# Shaping an antibody interface against a DUF2249 protein

The target is a DUF2249 domain-containing protein from Burkholderia pseudomallei. Its site combines a loop near the N-terminus with neighboring strands bearing both hydrophobic and charged side chains.

Target sequence: MSQPHLHLSPTAIYPFDARGVAKRFRHAAIFGAIDALQSGETMRFVNDHDPLPLLEQIRQHYGARVGIEYRQREPGAIVIDFAVQ

Starting antibody Fv: VH: QITLKESGPTLVKPTQTLTLTCTFSGFSLSTDRTAVSWIRQPPGKALEWLASIGYKNFNNNNPSLKSRLTVTKDTSKNQVVLTMTNMDPVDTATYYCARDRPGPSSIYVFDIWGQGTLVTVSS VL: DIQMTQSPSSLSTSVGDRVTITCRASQDILRFFAWYQQKPGKAPKLLIYAGSNLHSGVASRFSGSGSGTDFTFTISSLQPEDVATYFCQQSFSSPPTFGQGTKLEIK

Folding the sequences together gives this model.
């Protein structure tokens, strides 16, 4: 092990609540927040609706560098973890 | 059957480094979407989460202790090892390892715990 | 860090009584919330997760409710084996944090 990777567990989770952020700013704020994270950190995204177009944009922009997992998928309360690899 | 068991020294002197091993069975950190966490409880006090290590190579340590903590795993042995430097009498506690409940809403939900090991830090 | 504040800190009641314990989070944690039982000298046992879901093998007299910042744990009819300390815990953000506990005793 010439460069041991620290054994990572559930990532450090930083909440980002998009409910109430004006639509004009959401894309820049979301992508800026993800860009601020280091490998092994997670943005816990909270939203009022299922953001399927956003998820496709994130997949296209970050590819495998950002993992996407729903933690809660209920109408009015969507929680998605964006985990930086 | 899923089990976890903590092992290591029960008495440590101030300034020494504590090394604890969690040996588990019934699941694998190389294939199962779960994690093992270290959690301690000083006598008569609240539980305090220390660190977690998961099936992916992500590590997350409590920020209040992060410079003192290292967590590693050996998936071939089903072991997770906690190392905590510069021990002090205030670190006297029962140390547990626990598994995150599998499932999408279960990060930091600890469904199976080891029996715990009391570590006393005293001169 | 998110602080979890339990009430009451201790409670003494009779077999068969309804027991209510509350927990307040210092910020909105949605339903990312769990309850544990701990008997003296033993590891905690998960009872309730995600606010209201009963963990496998847990007696149906235990229940949890609430979302946001205010959460309630209930034992519908206290049994002698329920004497323990009960902890709430948030699983919403790092670090996960626990309440100080409620010690439940029988009169």

All structures and binding effects described here are computed, and none has been measured. Numbering runs sequentially along each chain, without an antibody numbering scheme. Each mutant is built on and compared with the working design, the best one so far.

## Heavy-chain CDR-H3 and CDR-H2

Heavy-chain Y108 rests against target I13. Is Y108F tolerated without loss of affinity?

Result: Yes, predicted affinity is about unchanged, and the working design stays. F108 touches target P10 and I13, while light-chain F32 loses contact with target R44. The hydroxyl seems dispensable at this stage.

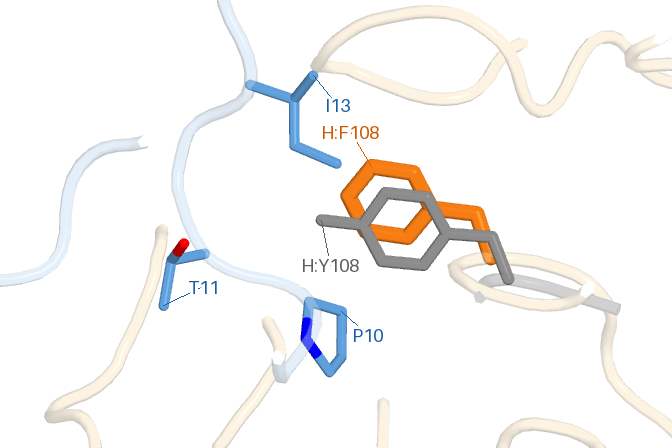
Heavy-chain Y108F, with the old side chain in gray, the new one in orange, and target P10, T11 and I13 in blue. Each close-up shows one of several predicted models, with close polar atoms joined by dashes; only those that persist from model to model count as bonds in the text.

Heavy-chain F58 lies against target G40, and heavy-chain Y108 against target I13. Does pairing F58Y with Y108I give the target a stronger partner?

Result: No, an equivalent one is predicted, so neither swap is kept. Y58 adds target S39, and I108 still meets target I13. The pose shifts, however, and heavy-chain S105 and I107 let go of target R71, so gains and losses may cancel.

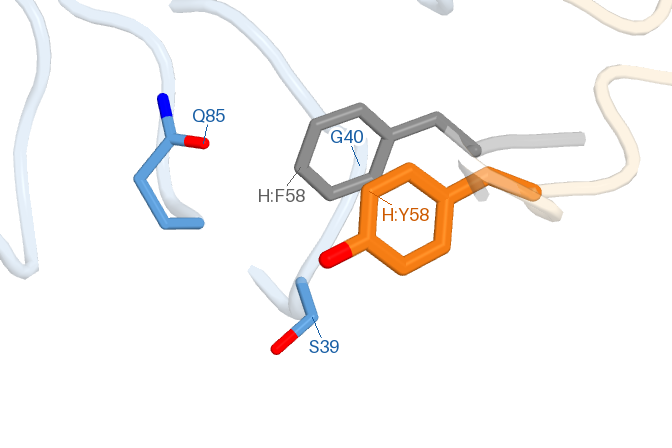
Heavy-chain F58Y near target S39, G40 and Q85, with the old binder laid onto the new pose.

Heavy-chain N57 only grazes target L6 and H7. Good or bad for binding: N57L?

Result: Bad, by prediction, and the swap is dropped. No reliable pose emerges, so contacts cannot explain the loss. Asparagine may support a loop shape that leucine does not.

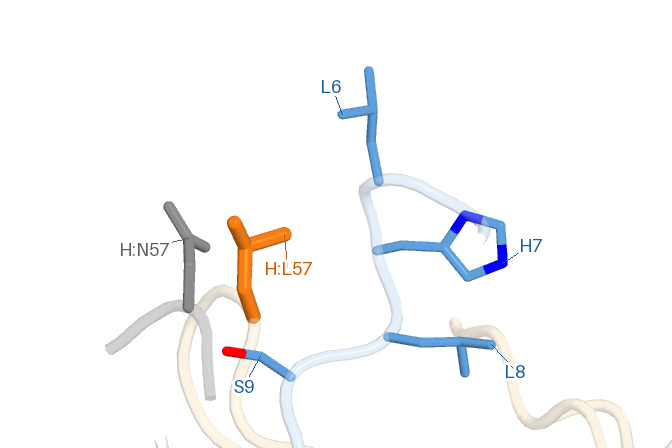
Heavy-chain N57L beside target L6, H7, L8 and S9.

Heavy-chain D100 just brushes target P10. Is it correct to say that the D100I mutant outperforms the working design?

Result: Incorrect; modelled binding is on par, and the swap is set aside. I100 finds no lasting contact, suggesting that hydrophobicity alone gains nothing here.

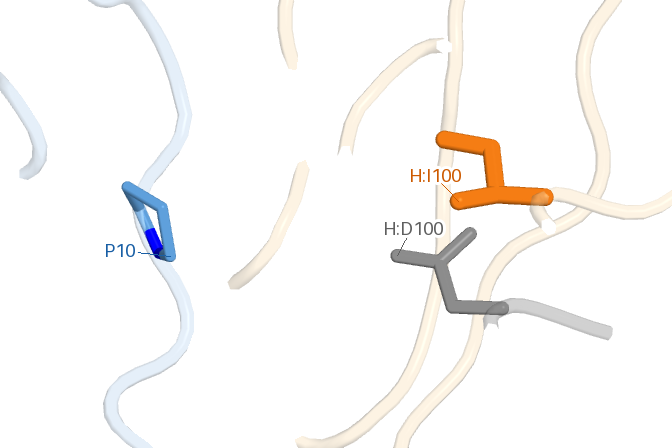
Heavy-chain D100I near target P10.

Heavy-chain P102 has no stable contact with the target. Should P102D go into the affinity-maturation round?

Result: Yes; it is predicted to boost binding and joins the working design. D102 lightly touches target R71. Opposite charges attract even without tight packing, which may explain the gain.

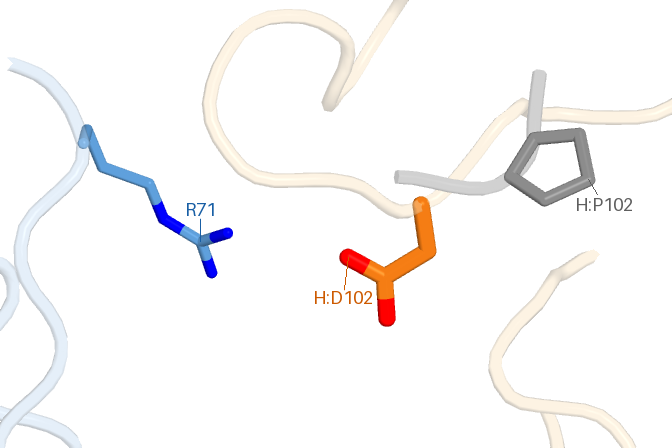
Heavy-chain P102D near target R71, with the old binder laid onto the new pose.

## Light-chain CDR-L3 and neighboring CDR-H3

Light-chain S93 sits against target P15. Is S93A tolerated without loss of affinity?

Result: Yes, and predicted affinity even improves, so the swap is kept. A93 meets the same proline, whose nonpolar ring probably suits a methyl group better than a hydroxyl.

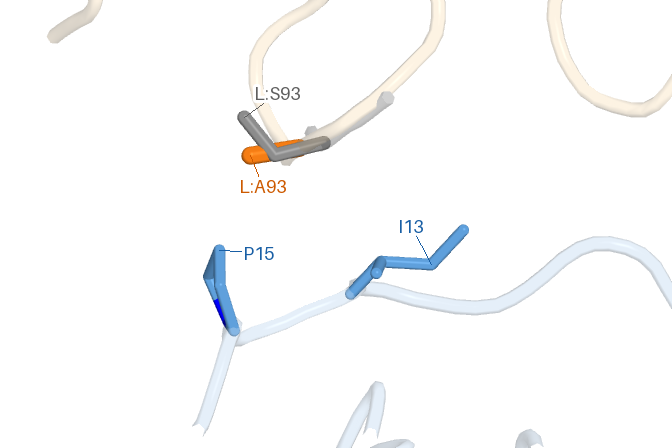
Light-chain S93A beside target I13 and P15.

Heavy-chain I107 now touches target P10 and I13. Light-chain S94 touches target A12 and I13 and hydrogen-bonds to the latter's backbone. Does combining I107P with S94T give the target a stronger partner?

Result: No, a weaker one is predicted, and the pair is dropped. P107 loses target P10, while T94 keeps the hydrogen bonds but loses its packing against target I13. The pose shifts, parting heavy-chain R33 from target E69 and moving heavy-chain F58 from target S39 and G40 to T11. New contacts with target R71 and V79 apparently do not compensate. Proline may distort CDR-H3, but neither swap is tested alone.

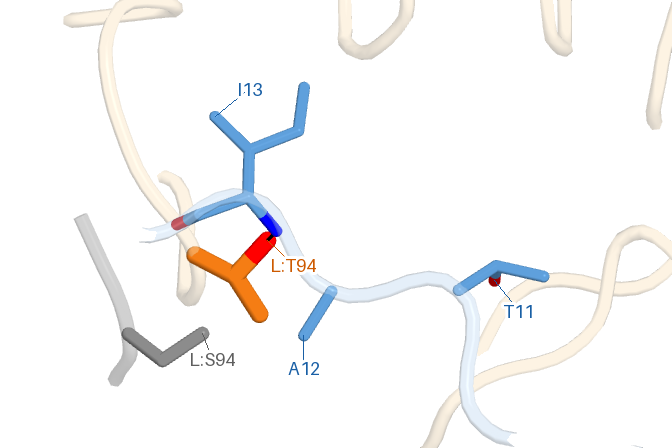
Light-chain S94T beside target T11, A12 and I13.

## Across the heavy-chain loops

Heavy-chain F58 now contacts target S39, G40 and Q85. Good or bad for binding: F58Y alone?

Result: Neither good nor bad in the prediction, so the working design stands. Y58 keeps target S39 and G40 but loses Q85. Either aromatic ring seems to serve.

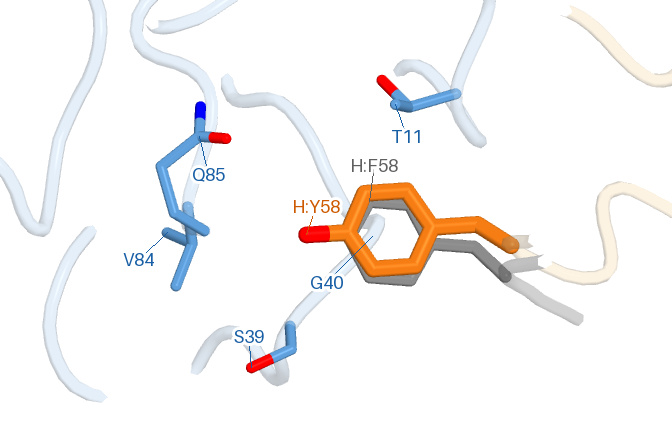
Heavy-chain F58Y among target T11, S39, G40, V84 and Q85.

Heavy-chain D32, in CDR-H1, makes glancing contact with target H7. Is it correct to say that the D32M mutant outperforms the working design?

Result: Incorrect; computed binding is on par, and D32 stays. M32 has no steady partner. Heavy-chain R33 also loses its salt bridge to target E69, suggesting that this bridge is not essential.

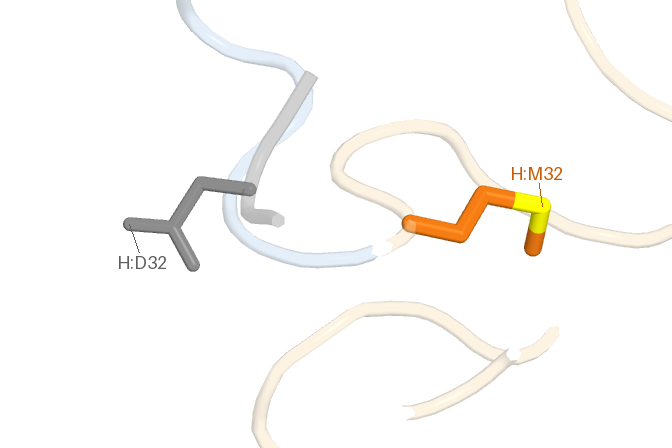
Heavy-chain D32M, with the old binder laid onto the new pose and no target residue close enough to draw.

Heavy-chain Y108 still touches target I13 and by now also hydrogen-bonds to the backbone of target T11. Should Y108I go into the affinity-maturation round?

Result: No; it is predicted to undermine binding. I108 holds neither contact, and the pose shifts, bringing light-chain F32 against target Q72. The earlier tolerance of phenylalanine, and of isoleucine in a pair, may reflect that Y108 then had no such hydrogen bond to lose.

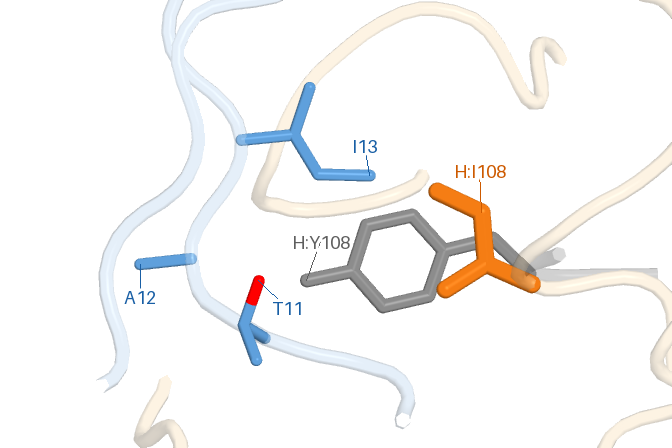
Heavy-chain Y108I beside target T11, A12 and I13.

## CDR-H2 and CDR-L3

Heavy-chain I53 no longer contacts the target steadily, while light-chain S94 still lies along target A12 and I13. Are I53L and S94T together tolerated without loss of affinity?

Result: Yes, and predicted affinity even improves, so both are carried forward. L53 makes no steady target contact, and T94 keeps serine's packing and hydrogen bonds. The contacts do not explain the gain, and neither swap can be credited alone.

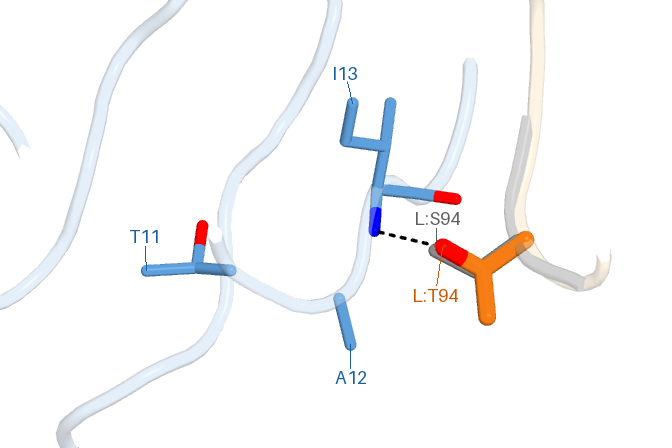
Light-chain S94T with target T11, A12 and I13.

## Around the target's N-terminal loop

Heavy-chain R33 forms a salt bridge with target E69 but sits near the like charge of target R71. Does R33L give the target a stronger partner?

Result: No, an equivalent one is predicted, and R33 stays. L33 settles against target H5. Meanwhile target R71 loses a salt bridge that had formed with heavy-chain D102 and a hydrogen bond to the backbone of heavy-chain G103. Relief of repulsion may offset the lost bonds.

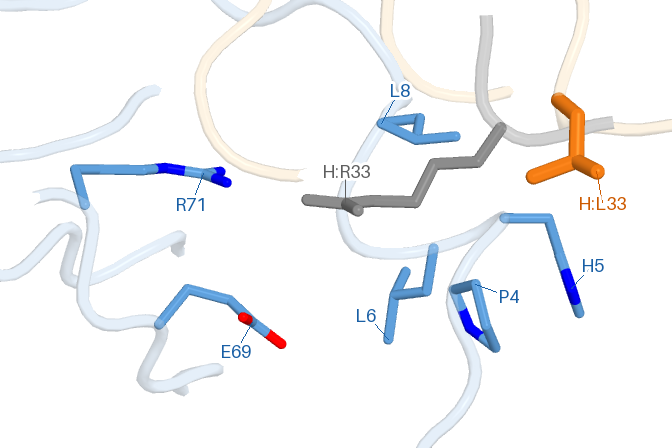
Heavy-chain R33L among target H5, L6, L8, E69 and R71.

Heavy-chain F58 rests on target S39 and G40, and heavy-chain D100 skims target P10. Good or bad for binding: F58Y with D100L?

Result: Good, by prediction, and both enter the working design. Y58 spreads across target S9, T11, S39 and G40, and L100 packs against target P10. Heavy-chain S30 gains a backbone hydrogen bond to target H7, and heavy-chain R33 leans on target L8. Leucine may fit the proline where isoleucine did not. F58Y alone was neutral earlier, but D100L is never isolated, so the gain may need both.

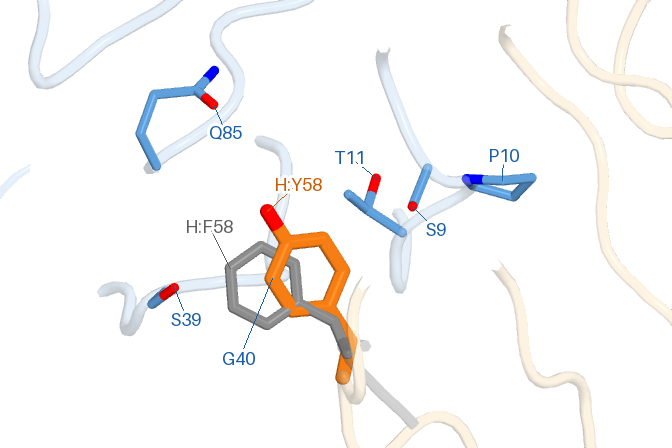
Heavy-chain F58Y among target S9, P10, T11, S39, G40 and Q85.

## CDR-L1 with CDR-H1 and CDR-H2

Heavy-chain R33 bridges to target E69 and holds target L8 through packing and a backbone hydrogen bond. Light-chain D28 pairs with target R19, close to the like-charged target D17. Is it correct to say that the mutant with R33I and D28Y outperforms the working design?

Result: Incorrect; predicted binding is far worse, and both are dropped. I33 touches only target L6, and Y28 scarcely reaches target R19. Heavy-chain S30 and K56 lose their holds on target H7 and S9, though heavy-chain S105 gains a hydrogen bond to target R71. Since losing the bridge to target E69 was tolerated before, the loosened target loop or the missing bridge to target R19 is the likelier cause.

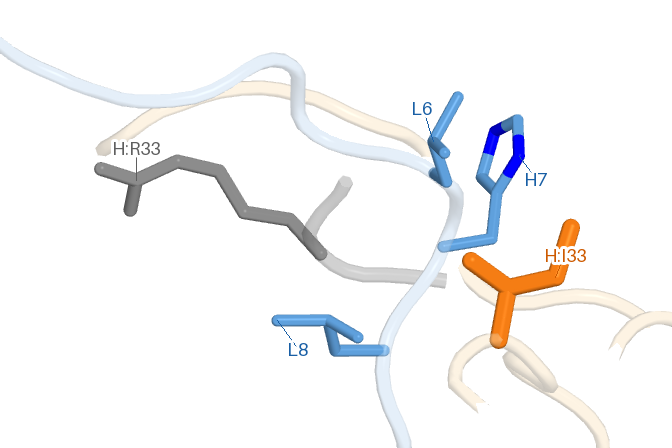
Heavy-chain R33I near target L6, H7 and L8, with the old binder laid onto the new pose.

The backbone of heavy-chain Y55 hydrogen-bonds to target S9, and light-chain F32 lies against target R44, R71 and V79. Should Y55N and F32L go into the affinity-maturation round?

Result: No; together they are predicted to undermine binding. N55 only brushes target H7 and S9, and L32 retains just target R44. Heavy-chain N60 gains a hydrogen bond to the backbone of target T11. Leucine probably cannot span the patch that the ring covers, although either swap could cause the loss.

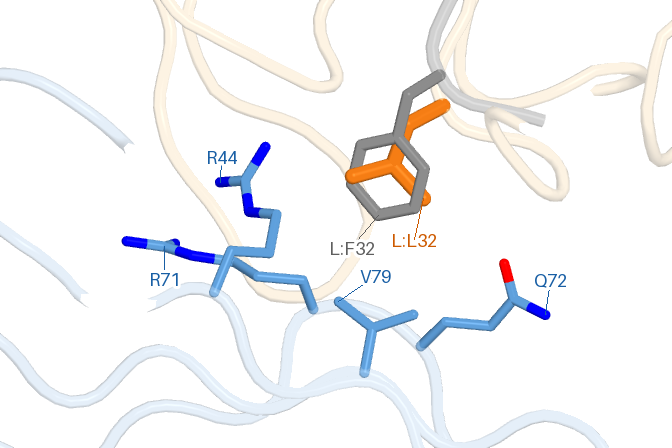
Light-chain F32L among target R44, R71, Q72 and V79.

## The whole interface

The best design carries heavy-chain I53L, F58Y, D100L and P102D with light-chain S93A and S94T. It is predicted to bind far better than the starting antibody.

Final sequences: VH: QITLKESGPTLVKPTQTLTLTCTFSGFSLSTDRTAVSWIRQPPGKALEWLASLGYKNYNNNNPSLKSRLTVTKDTSKNQVVLTMTNMDPVDTATYYCARLRDGPSSIYVFDIWGQGTLVTVSS VL: DIQMTQSPSSLSTSVGDRVTITCRASQDILRFFAWYQQKPGKAPKLLIYAGSNLHSGVASRFSGSGSGTDFTFTISSLQPEDVATYFCQQSFATPPTFGQGTKLEIK

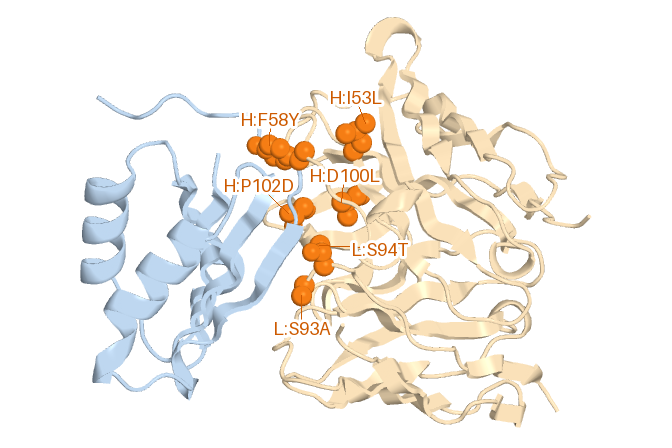
The final complex, with the target in pale blue, the binder in pale orange, and side chains that differ from the start as orange spheres.

In the heavy chain, the predictions favor an acid at position 102 facing target R71, and a tyrosine at 108 reaching target T11 and I13. They also favor the pairing of tyrosine at 58 with leucine at 100, which together cover target S9 through T11. Backbone hydrogen bonds from CDR-H1 and CDR-H2 further secure that loop.

In the light chain, they favor a small nonpolar residue at 93 against target P15, and threonine at 94, alongside heavy-chain L53, bonding to the backbone of target I13. The best design also retains light-chain aromatics at 32 and 92 around target R44, and an acid at 28 facing target R19.

The predictions argue against heavy-chain N57L, and against heavy-chain Y108I once the tyrosine's hydrogen bond has formed. Heavy-chain I107P, R33I and Y55N and light-chain D28Y and F32L warrant caution, though each is seen only in a pair. Overall, they favor nonpolar side chains that fit closely against the target's prolines while leaving the surrounding hydrogen bonds intact.